# Reshaping a minibinder against a bacterial sigma factor

We start with a helical minibinder of 65 residues, resting mainly by its first two helices against an RNA polymerase sigma factor from Saprospirales, or possibly one domain of it.

Target: MEEESRWIIAARKGNRLAFRRLVEKYQNYVFTIALRILKRREVAEEVAQDVFLKVYTTLDSFEGKSKFSTWLYTIAYRTAIDVARKKQLPTQELADERTGNWKDDFHEDGLQRVSRQDLQQYLKQAIDQLDPLDASIITLYYLHEKMVKEIAEITGLTETNIKTKLYRLRDRLRETLTQQLGTEIEDML

Starting binder: MMSKREKRFFFKLFKKALKMFKESGGEDPTLDLFLAIIIDMLKENADEEEEEIVEEEEEEFEAIR

Computed backbone of the complex, before any changes:
Amino acid sequence: MEEESRWIIAARKGNRLAFRRLVEKYQNYVFTIALRILKRREVAEEVAQDVFLKVYTTLDSFEGKSKFSTWLYTIAYRTAIDVARKKQLPTQELADERTGNWKDDFHEDGLQRVSRQDLQQYLKQAIDQLDPLDASIITLYYLHEKMVKEIAEITGLTETNIKTKLYRLRDRLRETLTQQLGTEIEDML
Amino acid sequence: MMSKREKRFFFKLFKKALKMFKESGGEDPTLDLFLAIIIDMLKENADEEEEEIVEEEEEEFEAIR
Repeated sequence: MEEESRWIIAARKGNRLAFRRLVEKYQNYVFTIALRILKRREVAEEVAQDVFLKVYTTLDSFEGKSKFSTWLYTIAYRTAIDVARKKQLPTQELADERTGNWKDDFHEDGLQRVSRQDLQQYLKQAIDQLDPLDASIITLYYLHEKMVKEIAEITGLTETNIKTKLYRLRDRLRETLTQQLGTEIEDML
Repeated sequence: MMSKREKRFFFKLFKKALKMFKESGGEDPTLDLFLAIIIDMLKENADEEEEEIVEEEEEEFEAIR
């Protein structure tokens, strides 16, 4: 029997040492998930602590239908997304994090003027319009490279529903970028 | 379904975002997600001649991740 499985069984029974072992194993994993979403170290540290508090109180709901790391990912992601929404990080505030007083007055190519922060803003806007479940599906599929079947196991949704949600996200992003950068498309032709 | 014009635009956008991702050292999770979504759009809409070009770009992206 694997050590992790033994720790999970014991931790469900209230064994604090076994739970500490799970925290030690997964703390960097959870922090990395939170940091990718929140991008602020201090907030991500707080979220990682909150995640393990939730795990401690809800571990008996882990049914073993998926890997523990996948179940843990879902909790970490939902917690981080909830915090991001509660703090209501406006798209304009993300744009204000540009340190550039550089005014590039080159109007020759709209894509030359698109900054890293602009792309982050467009993607954030598209994801922020999704409920937390849809946002989790996107992250599982694209960042954790989970197969649609694995996502179905995690979420309880059908594979068809997940494929449809992925397609609709991609189409929404296409629409958003086309609308926001439409003049650049025309200029390139 | 994407027009040829849209495909050219999103291909150029992908290459610009990939350059930025490389400059970040592959450590920007928002660009990572952005690139992964755009490459799927391009793959869904690529014709036979475009498939090889898109696959080459996907390989470059995956090598950085």

The structures and effects I describe are a model's predictions, plausible but untested.

The binder's Phe10, Leu33, Phe34 and Ile37 cover a largely hydrophobic target surface that includes Leu119, Leu123, Tyr142, Leu173 and Leu177. Around it, the binder's Glu6, Asp28 and Glu44 pair with the target's Arg174, Arg116 and Arg170, respectively. Every change is made in the binder and judged against the working design, our best so far.

## p.Ile37Val

Ile37, in helix 2, lies against the target's Ile138, Tyr142 and Leu173. In terms of binding, p.Ile37Val presumably leaves us on par with the working design. Valine loses Ile138 but holds the other two, which apparently suffices.

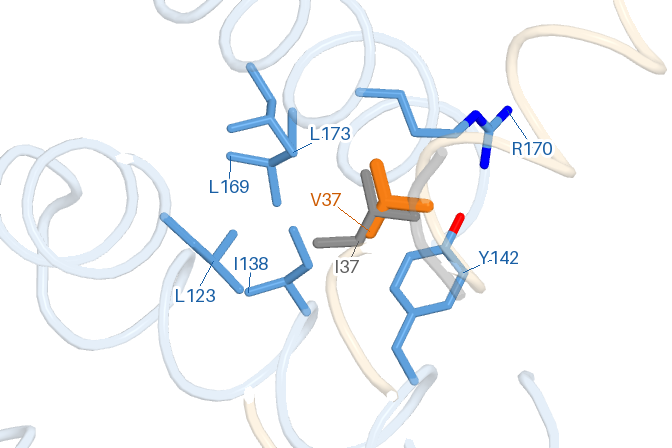
Here is p.Ile37Val near the target's Ile138, Tyr142 and Leu173, with the old side chain gray, the new one orange and target residues blue. Each close-up shows one of several predicted models, with close polar atoms joined by dashes; only those that persist from model to model count as bonds in the text.

## p.Glu6Arg and p.Leu31Ile

Glu6, in helix 1, forms a salt bridge with the target's Arg174, while Leu31, in helix 2, leans on its Arg116. This double mutant is predicted to be a far weaker binder. The model cannot place it reliably. Setting arginine opposite arginine is a plausible cause, but we cannot separate the two changes.

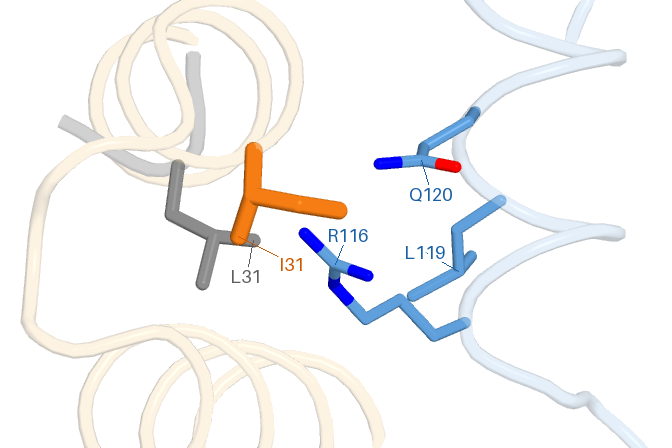
We see p.Leu31Ile with the target's Arg116, Leu119 and Gln120.

## p.Arg5Gln

Early in helix 1, Arg5 rests on the target's Leu189. Introduce p.Arg5Gln and you get no real shift in predicted binding. Glutamine only grazes the target's Glu186, while the binder's Asp28 and Asp40 gain packing against target arginines. The Leu189 contact seems dispensable.

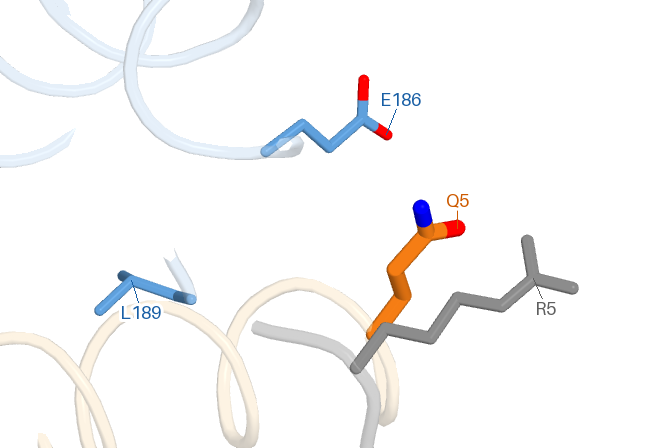
This is p.Arg5Gln beside the target's Glu186 and Leu189.

## p.Leu31Arg

Back to Leu31, which lies against the target's Arg116. When p.Leu31Arg is introduced, modelled binding is weakened. No dependable arrangement emerges, perhaps because the new positive charge repels Arg116.

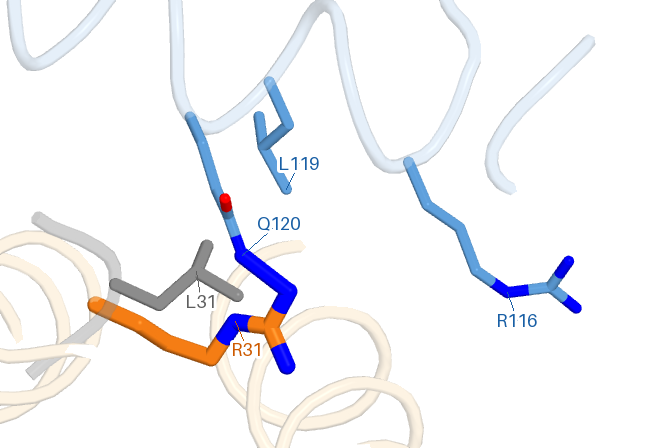
The target's Arg116, Leu119 and Gln120 accompany p.Leu31Arg.

## p.Lys12Ala

Lys12, in helix 1, touches the target's Met188. By the model's reckoning, the p.Lys12Ala mutant is about as good a binder as the working design. Alanine just brushes the target's Leu111 and Met188, so the long side chain probably contributes little.

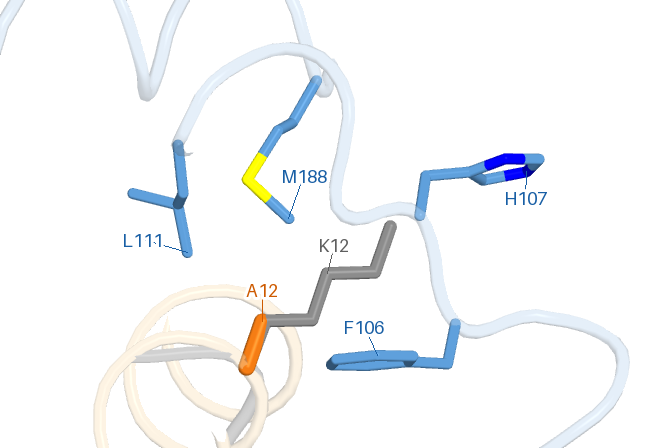
Here is p.Lys12Ala near the target's Leu111 and Met188, with the old binder overlaid on the new pose.

## p.Phe9Leu

One turn earlier, Phe9 contacts the target's Leu181, Ile185 and Met188. Engineered into the working design, p.Phe9Leu is predicted to tighten binding, and we carry it forward. Leucine retains only Ile185, and the binder's Thr30 loses the target's Leu123. Those losses do not explain the gain, though a smaller side chain may let the helix settle more comfortably.

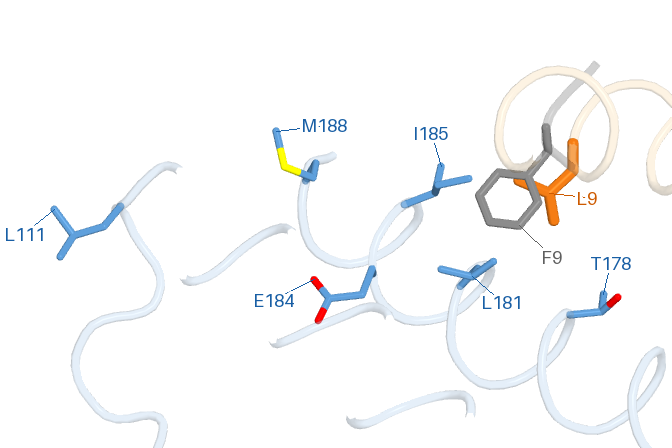
We see p.Phe9Leu among the target's Leu181, Ile185 and Met188.

## p.Leu33Gln

Leu33, in helix 2, nestles against the target's Leu123, Tyr142 and Leu143. For binding, p.Leu33Gln presumably makes the mutant far inferior to the working design. The model finds no convincing placement. Burying a polar amide among hydrophobic side chains is probably too costly.

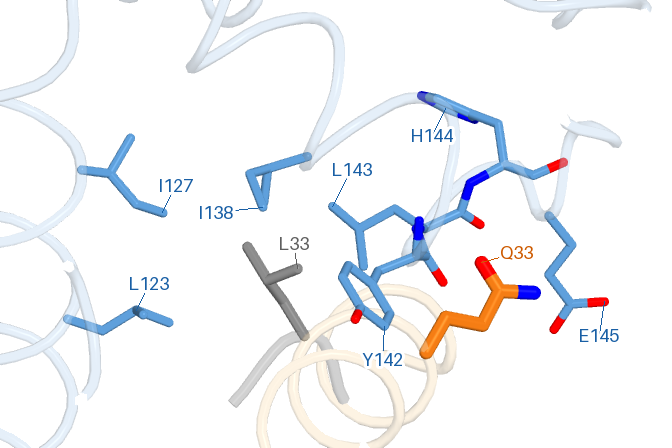
The p.Leu33Gln mutant is overlaid on the earlier pose, by the target's Leu123, Tyr142 and Leu143.

## p.Ile38Val

Further along helix 2, Ile38 only skims the target's Leu177. The p.Ile38Val mutant is predicted to be about as effective a binder as the working design. Valine makes no lasting target contact, but there was apparently little to lose.

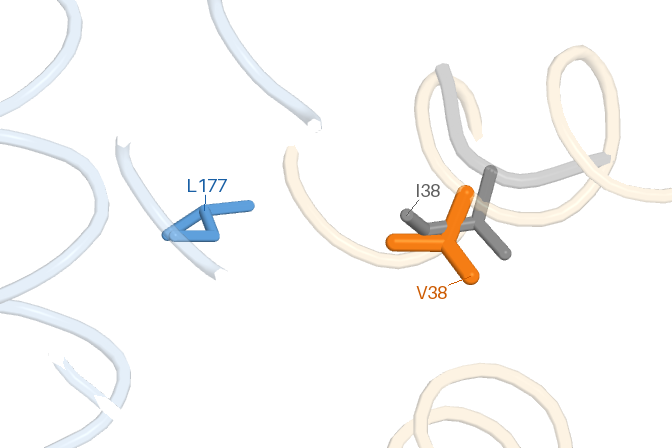
This is p.Ile38Val with the target's Leu177.

## p.Phe10Tyr

Phe10, in helix 1, presses against the target's Arg174 and Leu177. Introduce p.Phe10Tyr and you get a steep decline in predicted binding. The binder's position becomes uncertain. Tyrosine adds just a hydroxyl, so I infer that this site lacks either room or a hydrogen-bond partner for it.

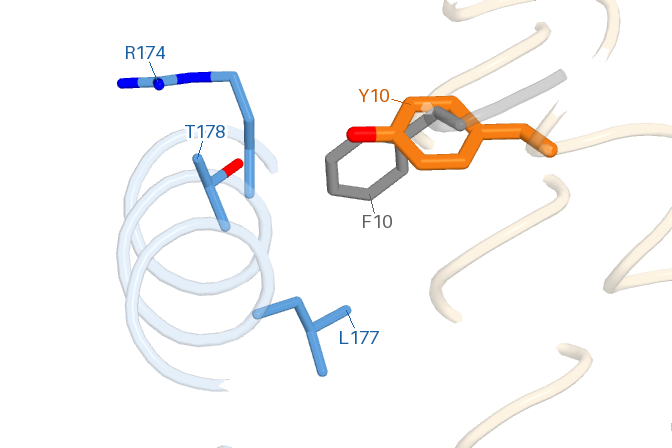
The p.Phe10Tyr mutant is superposed on the earlier pose, beside the target's Arg174, Leu177 and Thr178.

## p.Asp28Thr and p.Ile37Met

Asp28, in the loop before helix 2, makes a salt bridge with the target's Arg116 and a hydrogen bond with its Gln120. Ile37 now rests on the target's Tyr142 and Leu173. When both changes are introduced, modelled binding is greatly weakened. No trustworthy complex appears. Threonine removes a charge, and methionine may fit poorly where the branched isoleucine and valine both serve. Either could be responsible.

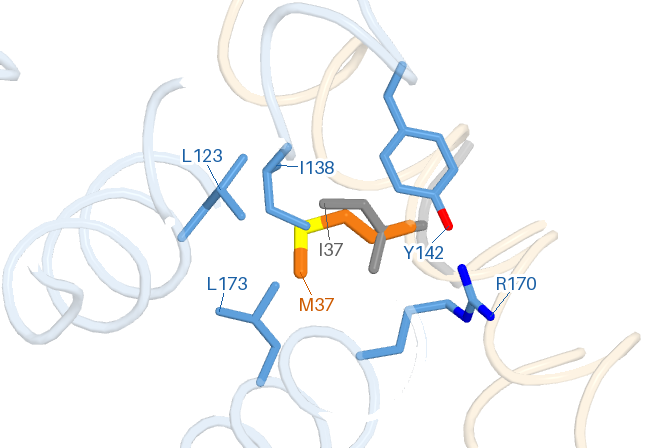
Here is p.Ile37Met, overlaid on the earlier pose, near the target's Tyr142 and Leu173.

## p.Asp32Glu

Asp32, in helix 2, has only a glancing contact with the target's Leu143. By the model's reckoning, p.Asp32Glu binds about as well as the working design. Glutamate reaches Leu143 more fully and the binder shifts, with its Glu23 replacing Asp28 as the salt-bridge partner of the target's Arg116. Gains and losses seem to cancel.

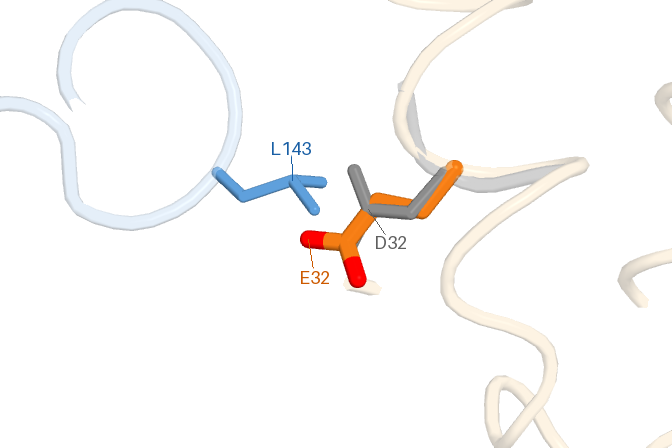
We see p.Asp32Glu by the target's Leu143, with the old binder laid onto the new pose.

## p.Met20His and p.Leu33Met

Met20, late in helix 1, contacts the target's Ser115, Arg116 and Leu119, and Leu33 meets its Leu123, Tyr142 and Leu143. Engineered in together, these changes are predicted to tighten binding, and both join the working design.

Histidine keeps the old contacts and adds a hydrogen bond to the backbone of the target's Val114. Methionine, flexible and still hydrophobic, trades Leu143 for the target's Ile127 and Ile138. The binder shifts, and its Arg65 loses a salt bridge to the target's Glu145. Either change could be helping, and neither is tried alone.

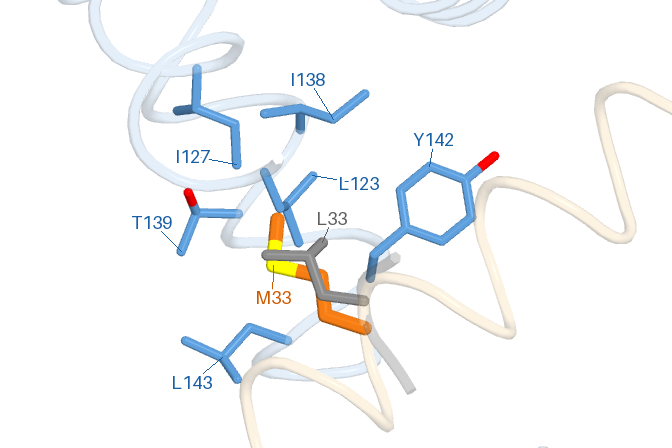
This is p.Leu33Met among the target's Leu123, Ile127, Ile138 and Tyr142, with the old binder overlaid on the new pose.

## p.Phe14Leu and p.Lys43Ser

Phe14, in helix 1, currently touches the target's Tyr73, while Lys43, in helix 2, has no regular partner there. In binding, this pair presumably leaves us level with the working design. The binder moves, bringing leucine to the target's Ile81 and serine to its Thr74. These contacts seem to offer no net advantage.

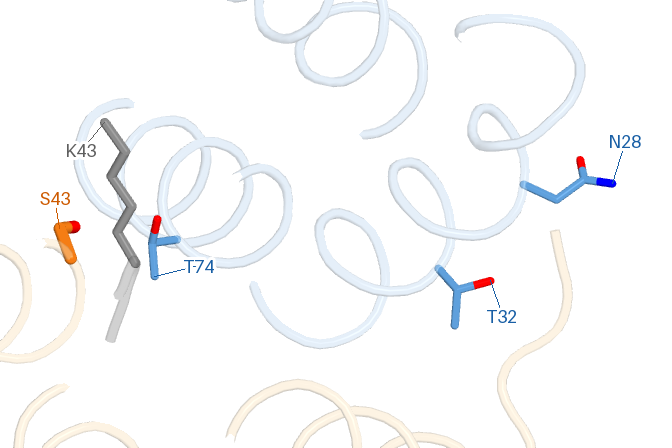
The target's Asn28, Thr32 and Thr74 appear with p.Lys43Ser.

## p.Thr30Ile

Near the start of helix 2, Thr30 sits against the target's Gln120. The p.Thr30Ile mutant is predicted to be a stronger binder, and it becomes the working design. Isoleucine keeps Gln120 and adds the target's Lys124, whose hydrocarbon stem plausibly suits a nonpolar neighbor. The binder also shifts, restoring the bridge from its Arg65 to the target's Glu145, so the benefit may extend beyond this site.

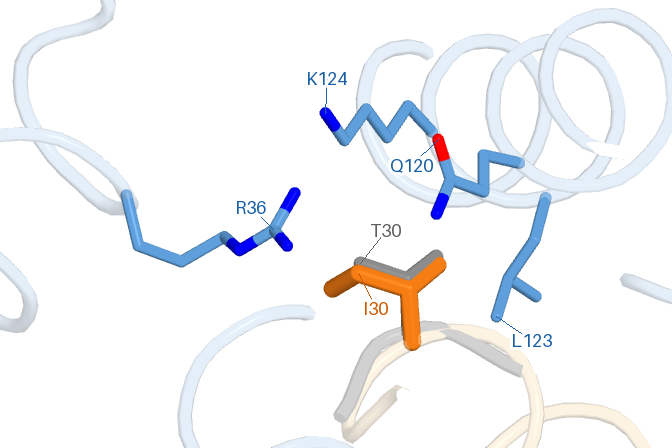
Here is p.Thr30Ile beside the target's Gln120, Leu123 and Lys124.

## p.Ala17Arg

Ala17, in helix 1, is in light contact with the target's Leu119. Introduce p.Ala17Arg and you get a sharp drop in predicted binding. The model cannot settle on a complex. Alanine's slight contact probably belies a confined, hydrophobic space that cannot take a large, charged side chain.

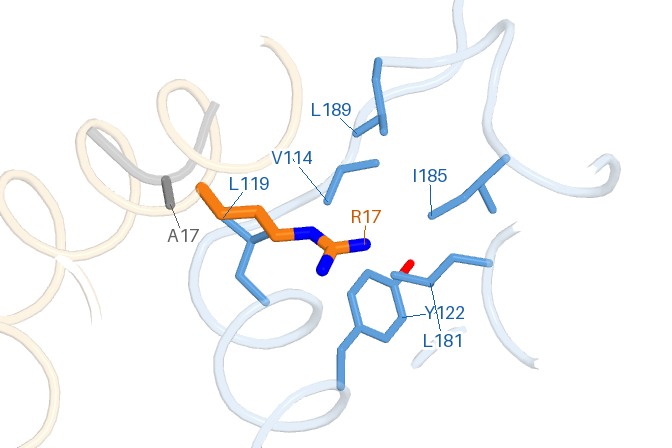
The p.Ala17Arg mutant is laid onto the earlier pose, near the target's Val114, Leu119 and Tyr122.

## p.Arg5Lys and p.Glu44Pro

Arg5 now forms a salt bridge with the target's Glu186. Glu44, late in helix 2, bridges to the target's Arg170 and rests on its Tyr167. When these changes are introduced, computed binding is weakened. Lysine preserves its bridge, but proline loses steady contact, and the binder shifts. Since position 5 tolerated glutamine earlier, I suspect proline, which removes a charge and can disrupt a helix, though it is never isolated.

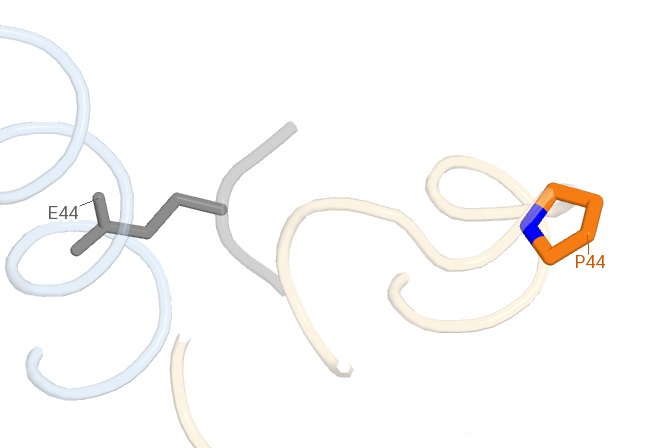
We see p.Glu44Pro, with the old binder overlaid on the new pose and no target residue close enough to draw.

## p.Met41Leu

Met41, in helix 2, lies across the target's Arg170, Leu173 and Arg174. By the model's reckoning, p.Met41Leu roughly matches the working design in binding. Leucine gives up Leu173 but still covers both arginines, which appears to be enough.

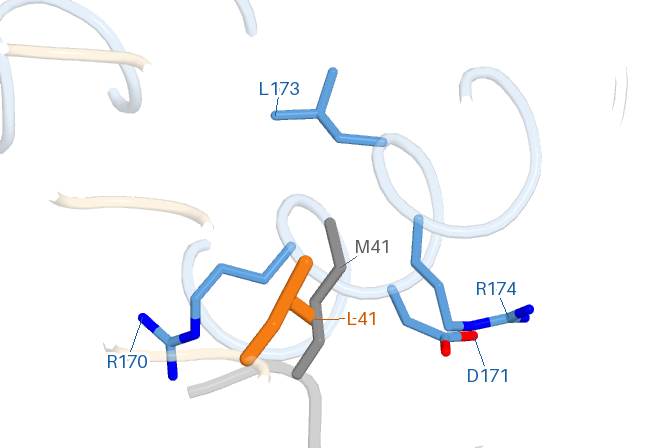
This is p.Met41Leu with the target's Arg170, Leu173 and Arg174.

## p.Lys16Val and p.Pro29Ser

Lys16, in helix 1, leans on the target's Val114, and Pro29, opening helix 2, grazes its Leu143. Engineered into the working design, the pair is expected to preserve binding. Valine brushes the target's Val114 and Leu119, serine brushes Leu143, and the bridge from the binder's Arg5 to the target's Glu186 disappears. These contacts look peripheral.

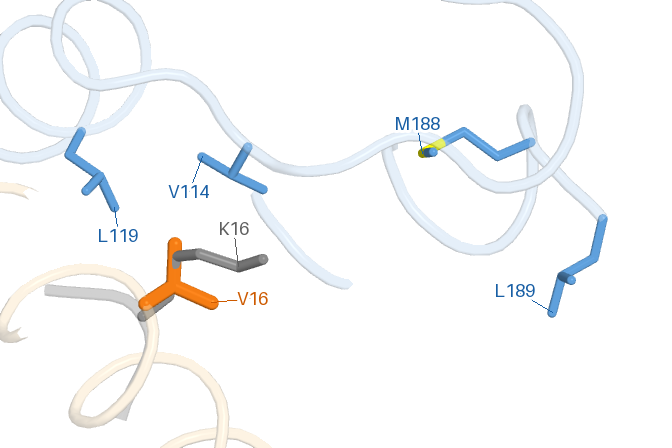
Here is p.Lys16Val near the target's Val114 and Leu119.

## The resulting design and what this target wants

Our best design carries p.Phe9Leu, p.Met20His, p.Thr30Ile and p.Leu33Met. It is predicted to bind far better than the starting design, and the model is confident of its interface.

Final binder: MMSKREKRLFFKLFKKALKHFKESGGEDPILDMFLAIIIDMLKENADEEEEEIVEEEEEEFEAIR

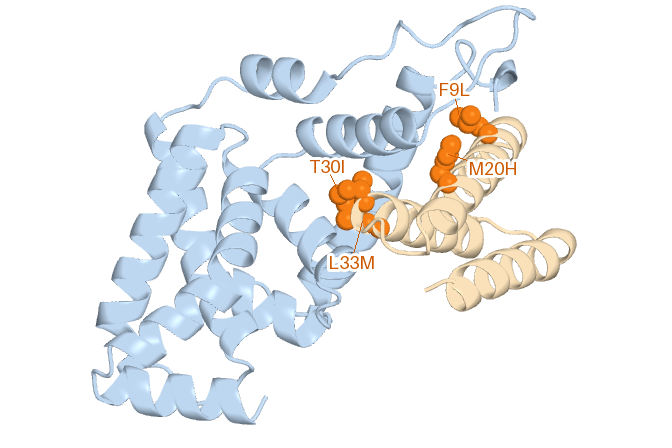
The final complex has the target in pale blue and the binder in pale orange, with changed side chains as orange spheres.

The predictions favor a hydrophobic center. On the binder, that means phenylalanine at 10 and 34 against the target's Leu177, leucine or methionine at 33 against its Leu123 and Tyr142, and isoleucine or valine at 37 and methionine or leucine at 41 toward its Arg170 to Arg174 stretch. They also favor leucine at 9, isoleucine at 30 and, as a pair, histidine at 20 with methionine at 33.

Around that center, the favored design keeps acids at binder positions 6, 28 and 44, facing the target's Arg174, Arg116 and Arg170, although each is only ever removed alongside another change. Binder positions 5, 12, 16, 29, 32 and 38 look more forgiving. What the predictions tell us to avoid is tyrosine at 10, glutamine at 33, arginine at 17 or 31 and, less certainly, arginine at 6 or proline at 44.